Notes on designing an antibody Fv against a DUF1090 family protein

The target is a DUF1090 family protein from Pseudomonas, and the sequence shown may be one domain of it. The binder is an antibody Fv, a heavy-chain and a light-chain variable domain. Structures and outcomes alike were computed by a prediction model, not measured, and may not hold for real binding.

Target sequence: MKRTALFFAAAVLASPAFAADDLCTVKMQQLDDNTNAMETLGSPLKEQVEEHKMMAEKARSAGNSEDCATHATKALELLMKTDSQVN

Starting design: VH: DVQLQESGPGLVKPSQSLSLTCSVTGYSITGRSYWSWIRQFPGNKLEWMGYISYKGETYFNPSLKSRFSITRDTSKNQFFLKLNSVTTEDTATYYCTRENNVFKGMDFWGQGTSVTVSS VL: DIQLTQTTSSLSASLGDRVTISCRASQDISYRLNWYQQKPDGTVKLLIYYASNLQSGVPSRFTASGSGRDYSLAISNLEQEDIATYFCQQFPPNSWTFGGGTKLEIK

The predicted pose of the binder on its target:
């Protein structure tokens, strides 16, 4: 594990889409900045947004940046839809 | 479709007050959004002046010495800027905008109204 | 007080080119940065919100990235309609501030 892992470090990186921070990180920061908006949601939308946020957090902890970004984006889409419908 | 339009005098004399109206159509100003005034000086510098929220709460740029107020009339779906004791340094194009509460971007802008402060 | 610096105030390019416009903040702003396009007639449009998100209705040839203090907007396959001034803008909790703008001309 220790010394042999160094042989493969560079090969783990895949595509030029590897910016300094990935989409998961940006979307999760955006969710964190919108805590108040999430707290004011009614059911069942509140539970849907919270579920997607929880799934994004779990995926990030597991190193699955694609699933993290997918769920974080879905949470934000649901939140944005509700905000635009307010009158 | 959301539209904003500024109106008001194009010329104001020094020491007088500047009053501008933003008329909003296609969306209620009591919807969950923030309604801002931004001005652009000669030479293109943009300055955020402040907002009035969907709840009627105001917040002003702390670097501006509170020479102005932002108010609204929900029955007309309008919000207003009043700037007191103007000087030639207040000469600018004034924009009204809607800020989306979630992504914090100004997604709708008026066309802008040019205001000159001159004797 | 956060300052945003767009070191390139004017940029000239040809149709079909790719250009990159930079914006540097005086401190870490954690992706809290938007990009706007101002046409010569004064009309303003949101292009990018929250560092890298493309606003609805904006062509996919506009992209943006960045983190910390350093952000950029890229425009591919330049078209005549891209003649404009481009502004970066950061938003609270830090403050509302704009960069000085980068004017794009197509020659």
């Amino acid at each position: 594990m220790k010394r042999t892992a160094l042989f493969f470090a560079a090969a783990v990186l895949a595509s030029p889409a590897f910016a300094a921070d990935d989409l998961c990180t940006v979307k999760m920061q955006q969710l964190d900045d919108n805590t108040n908006a999430m707290e004011t949601l009614g059911s069942p939308l509140k539970e849907q947004v919270e579920e997607h946020k929880m799934m994004a957090e779990k995926a990030r902890s597991a190193g699955n940046s694609e699933d993290c970004a997918t769920h974080a984006t879905k949470a934000l889409e649901l939140l944005m839809k509700t905000d635009s419908q307010v009158n | 479709d959301v539209q904003l339009q500024e109106s008001g005098p194009g010329l104001v004399k020094p020491s007088q007050s500047l009053s501008l109206t933003c008329s909003v159509t296609g969306y209620s100003i009591t919807g969950r959004s923030y309604w801002s005034w931004i001005r652009q000086f000669p030479g293109n510098k943009l300055e955020w002046m402040g907002y009035i929220s969907y709840k009627g709460e105001t917040y002003f740029n702390p670097s501006l010495k509170s020479r102005f107020s932002i108010t609204r009339d929900t029955s007309k779906n309008q919000f207003f800027l009043k700037l007191n004791s103007v000087t030639t340094e207040d000469t600018a194009t004034y924009y009204c905008t809607r800020e989306n509460n979630v992504f914090k971007g100004m997604d709708f802008w008026g066309q802008g109204t040019s205001v000159t402060v001159s004797s | 007080d956060i300052q945003l610096t767009q070191t390139t105030s004017s940029l000239s390019a040809s149709l079909g080119d790719r250009v990159t416009i930079s914006c540097r903040a005086s401190q870490d702003i954690s992706y809290r940065l938007n990009w706007y396009q101002q046409k010569p007639d004064g009309t303003v449009k949101l292009l990018i919100y929250y560092a890298s998100n493309l606003q609805s209705g904006v062509p996919s040839r506009f992209t943006a990235s960045g983190s910390g203090r350093d952000y950029s907007l890229a425009i591919s396959n330049l078209e005549q309609e891209d003649i404009a001034t481009y502004f970066c803008q950061q938003f609270p909790p830090n403050s509302w501030t704009f960069g000085g703008g980068t004017k794009l001309e197509i020659k």

Residues are numbered sequentially along each chain. The starting design sat across helical segments of the target and the loop that follows them. In the heavy chain, Tyr27 packed against target Ser84, Arg32 hydrogen-bonded to Thr40, and CDR-H3 placed Val102 and Phe103 on a patch that includes Met80. In the light chain, Tyr31 lay over Thr25, Val26 and Gln29, Arg32 formed a salt bridge with Asp33, Tyr50 packed on Gln29, Gln30 and Asp33 while hydrogen-bonding to Asp33, and Asn53 hydrogen-bonded to Lys27.

1. The first variant carried one mutation, heavy-chain Val102Thr, in CDR-H3. Val102 packed on target Asn34, Leu79, Met80 and Asp83, and its backbone hydrogen-bonded to Asn34. Predicted affinity decreased, and the starting design remained the running best. The model gave no reliable position for the threonine. A likely reason is polarity: threonine is close to valine in size, but it brings a hydroxyl to a spot beside Leu79 and Met80.

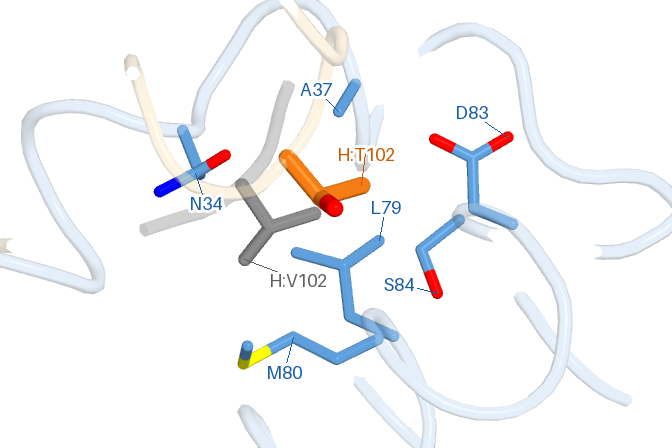
Close-up of heavy-chain Val102Thr near target Asn34, Leu79, Met80 and Asp83, with the old side chain gray, the new one orange and the target's residues blue. In every panel, a dashed line is a polar contact in that particular model; the description keeps to bonds found in a majority of the models.

2. The next variant combined heavy-chain Tyr27Asn/Ser28Leu with light-chain Arg32Tyr. Tyr27 packed on target Ser84, Ser28 made only marginal contact with Asn87, and light-chain Arg32 held the salt bridge with Asp33. Predicted affinity decreased, so none of the three was carried forward. None of the new side chains was placed with confidence. Tyrosine carries no positive charge, so loss of the salt bridge may have contributed, though the three effects cannot be separated here.

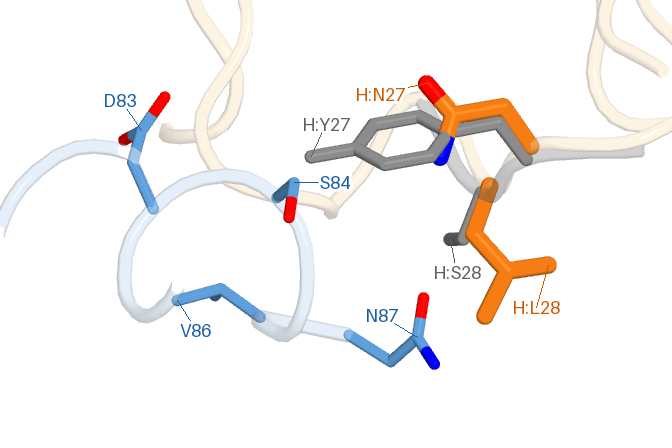
Close-up of heavy-chain Tyr27Asn/Ser28Leu, laid onto the earlier design's pose, near target Asp83, Ser84, Val86 and Asn87.

3. This variant changed only light-chain Tyr50Trp, in CDR-L2. Tyr50 packed on target Gln29, Gln30 and Asp33 and also hydrogen-bonded to Asp33. With tryptophan there, predicted affinity decreased, and the running best was unchanged. The new side chain's position was left uncertain. Tryptophan is aromatic too, but it is bulkier and lacks tyrosine's hydroxyl, so the fit and the hydrogen bond may both have suffered.

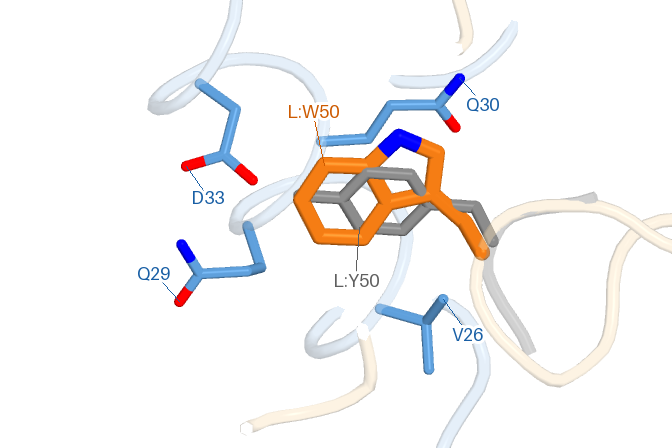
Close-up of light-chain Tyr50Trp, laid onto the earlier design's pose, near target Val26, Gln29, Gln30 and Asp33.

4. Three mutations came together: heavy-chain Ser28Thr/Phe103Pro and light-chain Tyr49Asn. Ser28 lay at the edge of the interface near target Asn87, Phe103 packed on Met80, and Tyr49, a framework residue, brushed Gln30 and Met80. The result was a decrease in predicted affinity, and the variant was set aside. No dependable contacts were modelled for the replacements. Proline and asparagine both offer less surface than the aromatic rings they replaced, which may have weakened the cover over Met80.

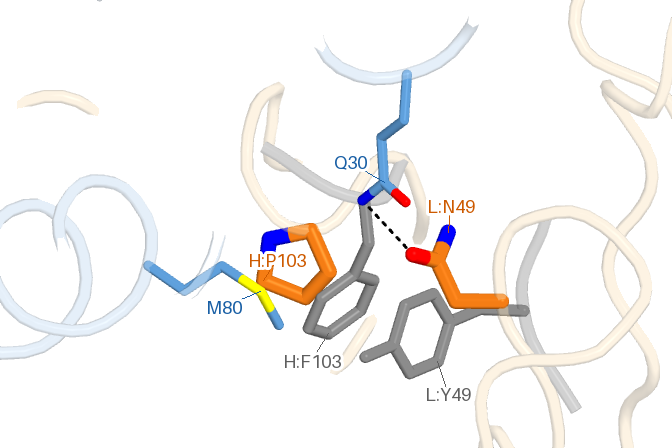
Close-up of heavy-chain Phe103Pro and light-chain Tyr49Asn near target Gln30 and Met80.

5. Here heavy-chain Arg32Asn was joined by light-chain Tyr31Met/Tyr50Trp. Heavy-chain Arg32 hydrogen-bonded to target Thr40, Tyr31 packed on Thr25, Val26 and Gln29, and Tyr50 contacted Gln29, Gln30 and Asp33. Predicted affinity decreased again, leaving the running best in place. The model was unsure of all three new side chains. Tyr50Trp had already lowered predicted affinity alone, so this variant says little about the other two mutations.

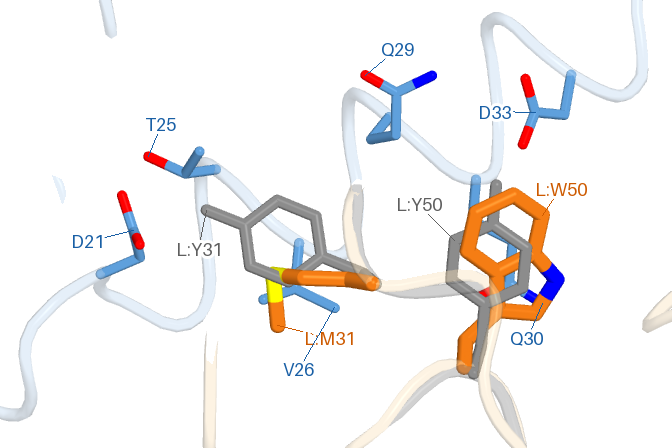
Close-up of light-chain Tyr31Met/Tyr50Trp, laid onto the earlier design's pose, near target Asp21, Thr25, Val26, Gln29, Gln30 and Asp33.

6. A single mutation returned to CDR-H3: heavy-chain Val102Ala. The valine's contacts were those described in the first trial, with Asn34, Leu79, Met80 and Asp83. Predicted affinity decreased, and valine stayed. No firm placement emerged for the alanine. Alanine is apolar like valine but smaller, so it probably filled the spot less well. Together with the threonine result, this suggests that both apolar character and size matter here.

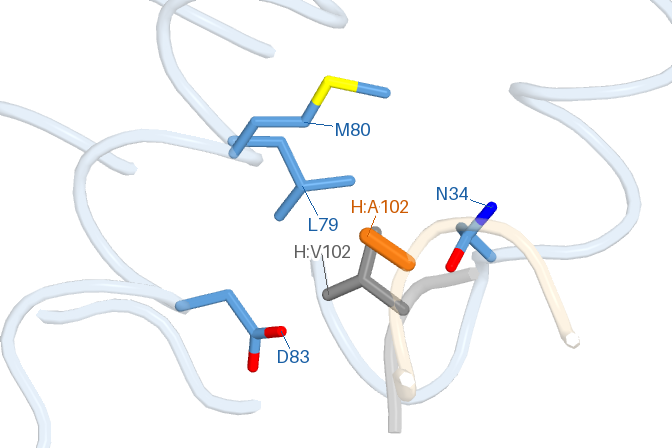
Close-up of heavy-chain Val102Ala near target Asn34, Leu79, Met80 and Asp83.

7. This variant carried heavy-chain Tyr27Asn/Gly31Leu/Asn100Asp. Tyr27 packed on target Ser84, Gly31 had no stable contact with the target, and Asn100 made slight contact with Asp83. Predicted affinity decreased, and the running best stood. The new residues had no well-defined positions. One plausible contribution is charge, since Asn100Asp set a negative side chain near the target's own Asp83, but the mutations were not tested apart.

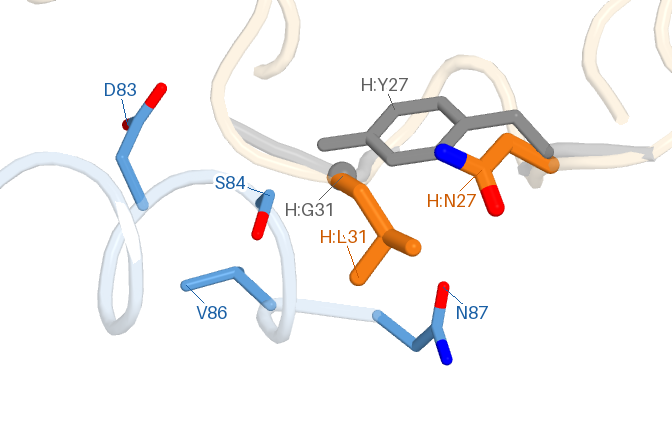
Close-up of heavy-chain Tyr27Asn/Gly31Leu, laid onto the earlier design's pose, near target Asp83, Ser84, Val86 and Asn87.

8. Light-chain Arg32Leu was tested alone. Arg32, in CDR-L1, formed the salt bridge with target Asp33. Predicted affinity decreased, and the arginine was kept. The leucine was not confidently positioned. Leucine has no charge and cannot pair with Asp33, which is the simplest explanation.

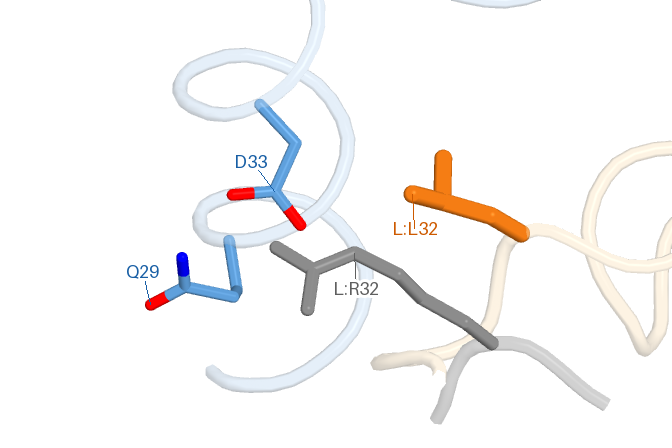
Close-up of light-chain Arg32Leu near target Gln29 and Asp33.

9. Heavy-chain Phe103Met was combined with light-chain Ala51Val/Ser52Asn. Phe103 packed on target Met80, Ala51 had no lasting contact, and Ser52 was only marginally in touch with Val26. Predicted affinity increased, and all three mutations were carried forward in a new running best. Val51 now packed on Phe18 and Val26, Asn52 packed on Phe18, and the side chain of the unchanged Tyr50 gained a hydrogen bond to the backbone of Gln29. Met103 showed no stable contact. The wider reach of CDR-L2 may explain the gain, but no single mutation can be credited.

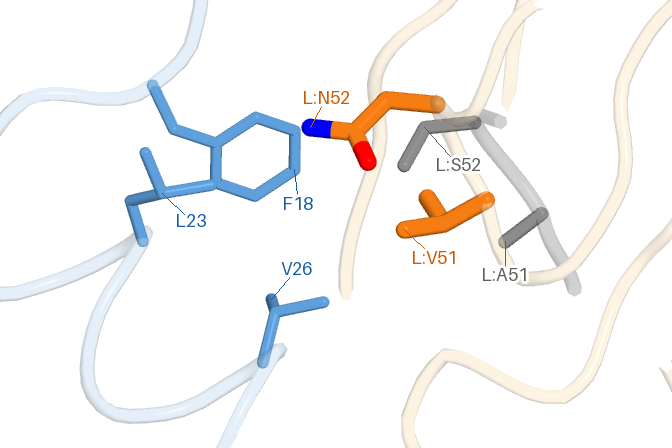
Close-up of light-chain Ala51Val/Ser52Asn near target Phe18, Leu23 and Val26.

10. On this new background, the variant carried heavy-chain Tyr27Glu/Arg32Ser and light-chain Arg32Tyr. Tyr27 now only grazed target Asp83. Heavy-chain Arg32 packed on Thr40 and Asp83 and hydrogen-bonded to Thr40, including its backbone, while light-chain Arg32 kept its salt bridge with Asp33. Predicted affinity decreased sharply, and the running best was retained. The new side chains were poorly defined. The variant removed two positive charges and added a negative one near acidic target residues, a likely though unseparated cause.

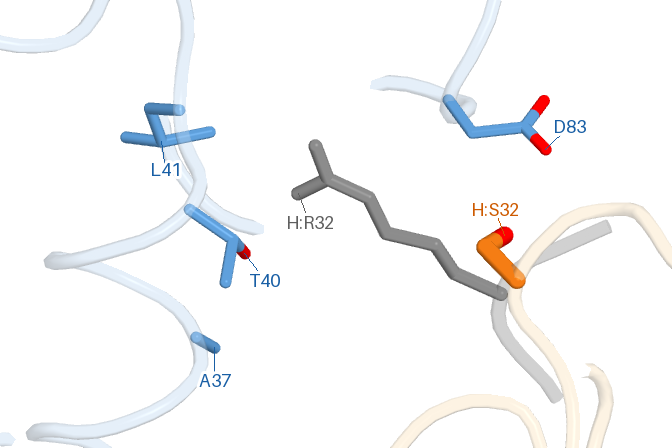
Close-up of heavy-chain Arg32Ser, laid onto the earlier design's pose, near target Ala37, Thr40, Leu41 and Asp83.

11. Three neighboring light-chain mutations followed: Val51Leu/Asn52Ser/Asn53Phe. Val51 packed on target Phe18 and Val26, Asn52 on Phe18, and Asn53 hydrogen-bonded to Lys27. There was a large decrease in predicted affinity, and CDR-L2 stayed as it was. The model did not resolve where the new side chains sat. Phenylalanine's side chain cannot hydrogen-bond to Lys27, which may have contributed, but the other two changes blur the picture.

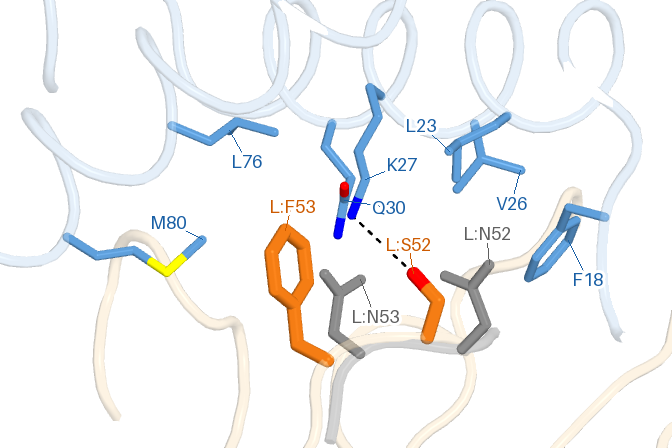
Close-up of light-chain Asn52Ser/Asn53Phe near target Phe18, Leu23, Val26, Lys27, Gln30, Leu76 and Met80.

12. Heavy-chain Val102Ile was joined by light-chain Tyr49Phe/Tyr50Arg. Val102 packed on target Asn34, Leu79 and Met80, with its backbone hydrogen-bonded to Asn34. Tyr49 packed on Met80, and Tyr50 packed on Val26, Gln29, Gln30 and Asp33 with hydrogen bonds to Asp33 and the backbone of Gln29. Predicted affinity fell by a large margin, and nothing was carried forward. No replacement had a trustworthy pose. Losing Tyr50's aromatic ring is a reasonable suspect, even though arginine's charge might have suited Asp33.

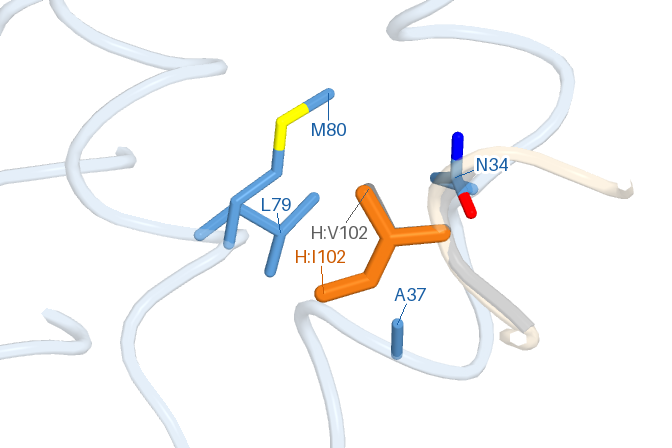
Close-up of heavy-chain Val102Ile, laid onto the earlier design's pose, near target Asn34, Ala37, Leu79 and Met80.

13. This variant combined heavy-chain Asn101Thr/Lys104Val with light-chain Asn52Trp. Asn101 lightly touched target Asn34 and Ala37, the Lys104 side chain hydrogen-bonded to the backbone of Asp33, and Asn52 packed on Phe18. A large decrease in predicted affinity followed, and the running best did not change. The altered residues could not be placed reliably. Valine's side chain cannot form the hydrogen bond that Lys104 made, which may account for part of the loss.

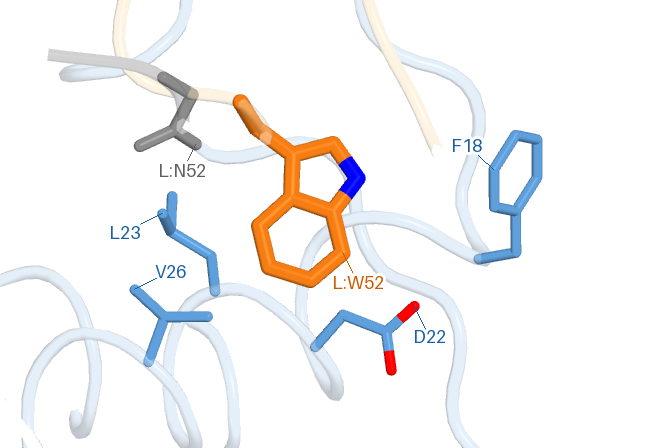
Close-up of light-chain Asn52Trp near target Phe18, Asp22, Leu23 and Val26.

14. Next came heavy-chain Arg32Gly/Lys104Tyr with light-chain Ser30Lys. Heavy-chain Arg32 hydrogen-bonded to target Thr40 and its backbone and packed on Thr40 and Asp83. Lys104 hydrogen-bonded to the backbone of Asp33, and Ser30 sat at the margin near Gln29. Predicted affinity decreased strongly, and the variant was dropped. The new contacts were indistinct. Glycine has no side chain to replace arginine's contacts, so that loss probably mattered, though its share is unknown.

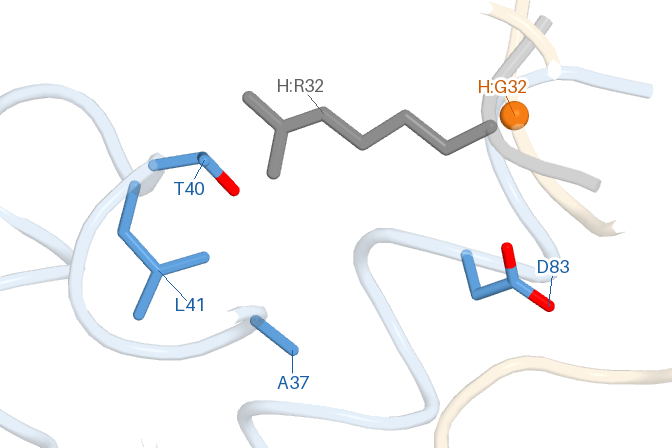
Close-up of heavy-chain Arg32Gly near target Ala37, Thr40, Leu41 and Asp83.

15. Light-chain Asn53Thr was tested alone. Asn53 hydrogen-bonded to target Lys27. Predicted affinity increased, and the threonine was carried forward. Thr53 kept a hydrogen bond to Lys27. Elsewhere, the backbone of heavy-chain Val102 gained one to Gln30 and light-chain Ser30 gained one to Gln29, while Tyr50 lost its bond to the Gln29 backbone and its packing on Asp33, and Val51 lost its packing on Val26. With gains and losses mixed, the contacts do not clearly explain the improvement.

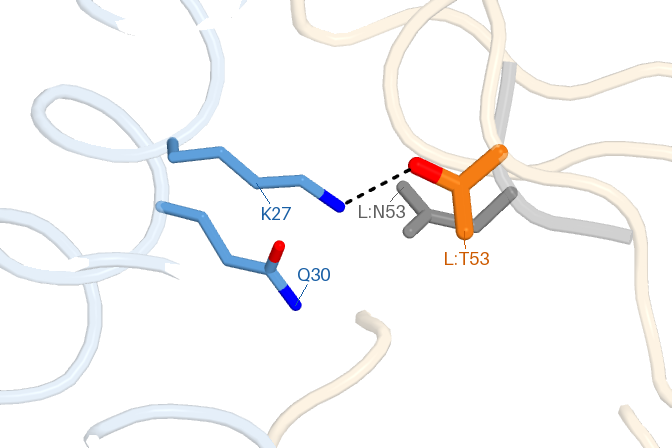
Close-up of light-chain Asn53Thr near target Lys27 and Gln30.

16. The variant here carried heavy-chain Tyr27Trp/Ser33Ala/Gly105Ala. Tyr27 packed on target Val86, and its side chain hydrogen-bonded to the backbone of Asp83. Ser33 and Gly105 had no steady contact. Predicted affinity increased, and all three mutations joined the running best. Trp27 packed on Asp83, Ser84 and Gln85, and heavy-chain Arg32 gained a salt bridge with Asp83. Tryptophan's larger aromatic surface may have helped, but the alanines came with it, so the credit stays shared.

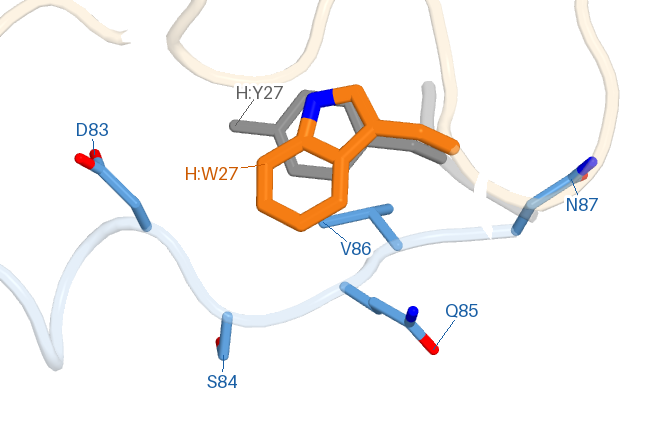
Close-up of heavy-chain Tyr27Trp near target Asp83, Ser84, Gln85, Val86 and Asn87.

That last variant was the overall best, with predicted affinity far above that of the starting design. Its predicted interface is only moderately confident.

Final design: VH: DVQLQESGPGLVKPSQSLSLTCSVTGWSITGRAYWSWIRQFPGNKLEWMGYISYKGETYFNPSLKSRFSITRDTSKNQFFLKLNSVTTEDTATYYCTRENNVMKAMDFWGQGTSVTVSS VL: DIQLTQTTSSLSASLGDRVTISCRASQDISYRLNWYQQKPDGTVKLLIYYVNTLQSGVPSRFTASGSGRDYSLAISNLEQEDIATYFCQQFPPNSWTFGGGTKLEIK

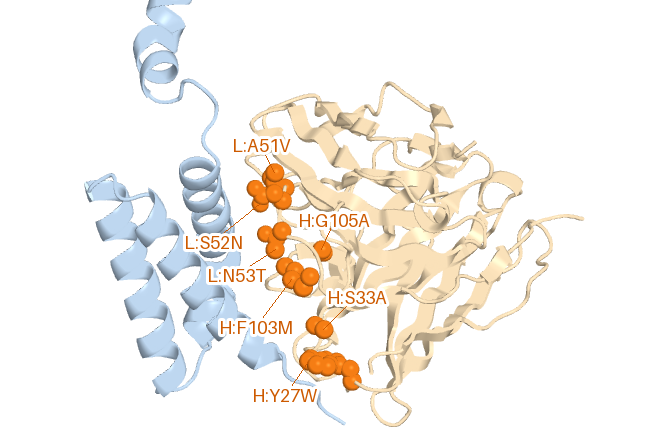
The whole final complex, with the target pale blue, the binder pale orange, and the side chains that differ from the start shown as orange spheres.

What this target wants from a binder, as far as the predictions go, is an apolar center flanked by positive charge. At heavy-chain 102, beside Leu79 and Met80, they favor valine: threonine and alanine each did worse alone, and isoleucine did worse in company. At light-chain 32, they favor arginine facing Asp33, since leucine alone lowered predicted affinity. Heavy-chain Arg32, near Thr40 and Asp83, also looks worth keeping, as does Lys104 near Asp33 and Asn34, but both were tested only in combinations.

Light-chain 50 suits tyrosine, which pairs an aromatic ring with a hydroxyl; tryptophan alone did worse. Light-chain 53 favors a small polar residue that can reach Lys27, with threonine better than asparagine. Heavy-chain 27 appears to accept a large aromatic residue beside Asp83 and Ser84, though tryptophan's benefit was never isolated. The same doubt covers Met103, Val51 and Asn52, and the Phe18 contacts seen when the last two arrived are absent from the final interface.

The predictions advise against removing positive charge near Asp33 and Asp83, adding negative charge there, or placing polar or undersized side chains at heavy-chain 102. Changing several contact residues at once also carries a cost for the learner: when such a variant fails, it rarely shows which mutation was to blame.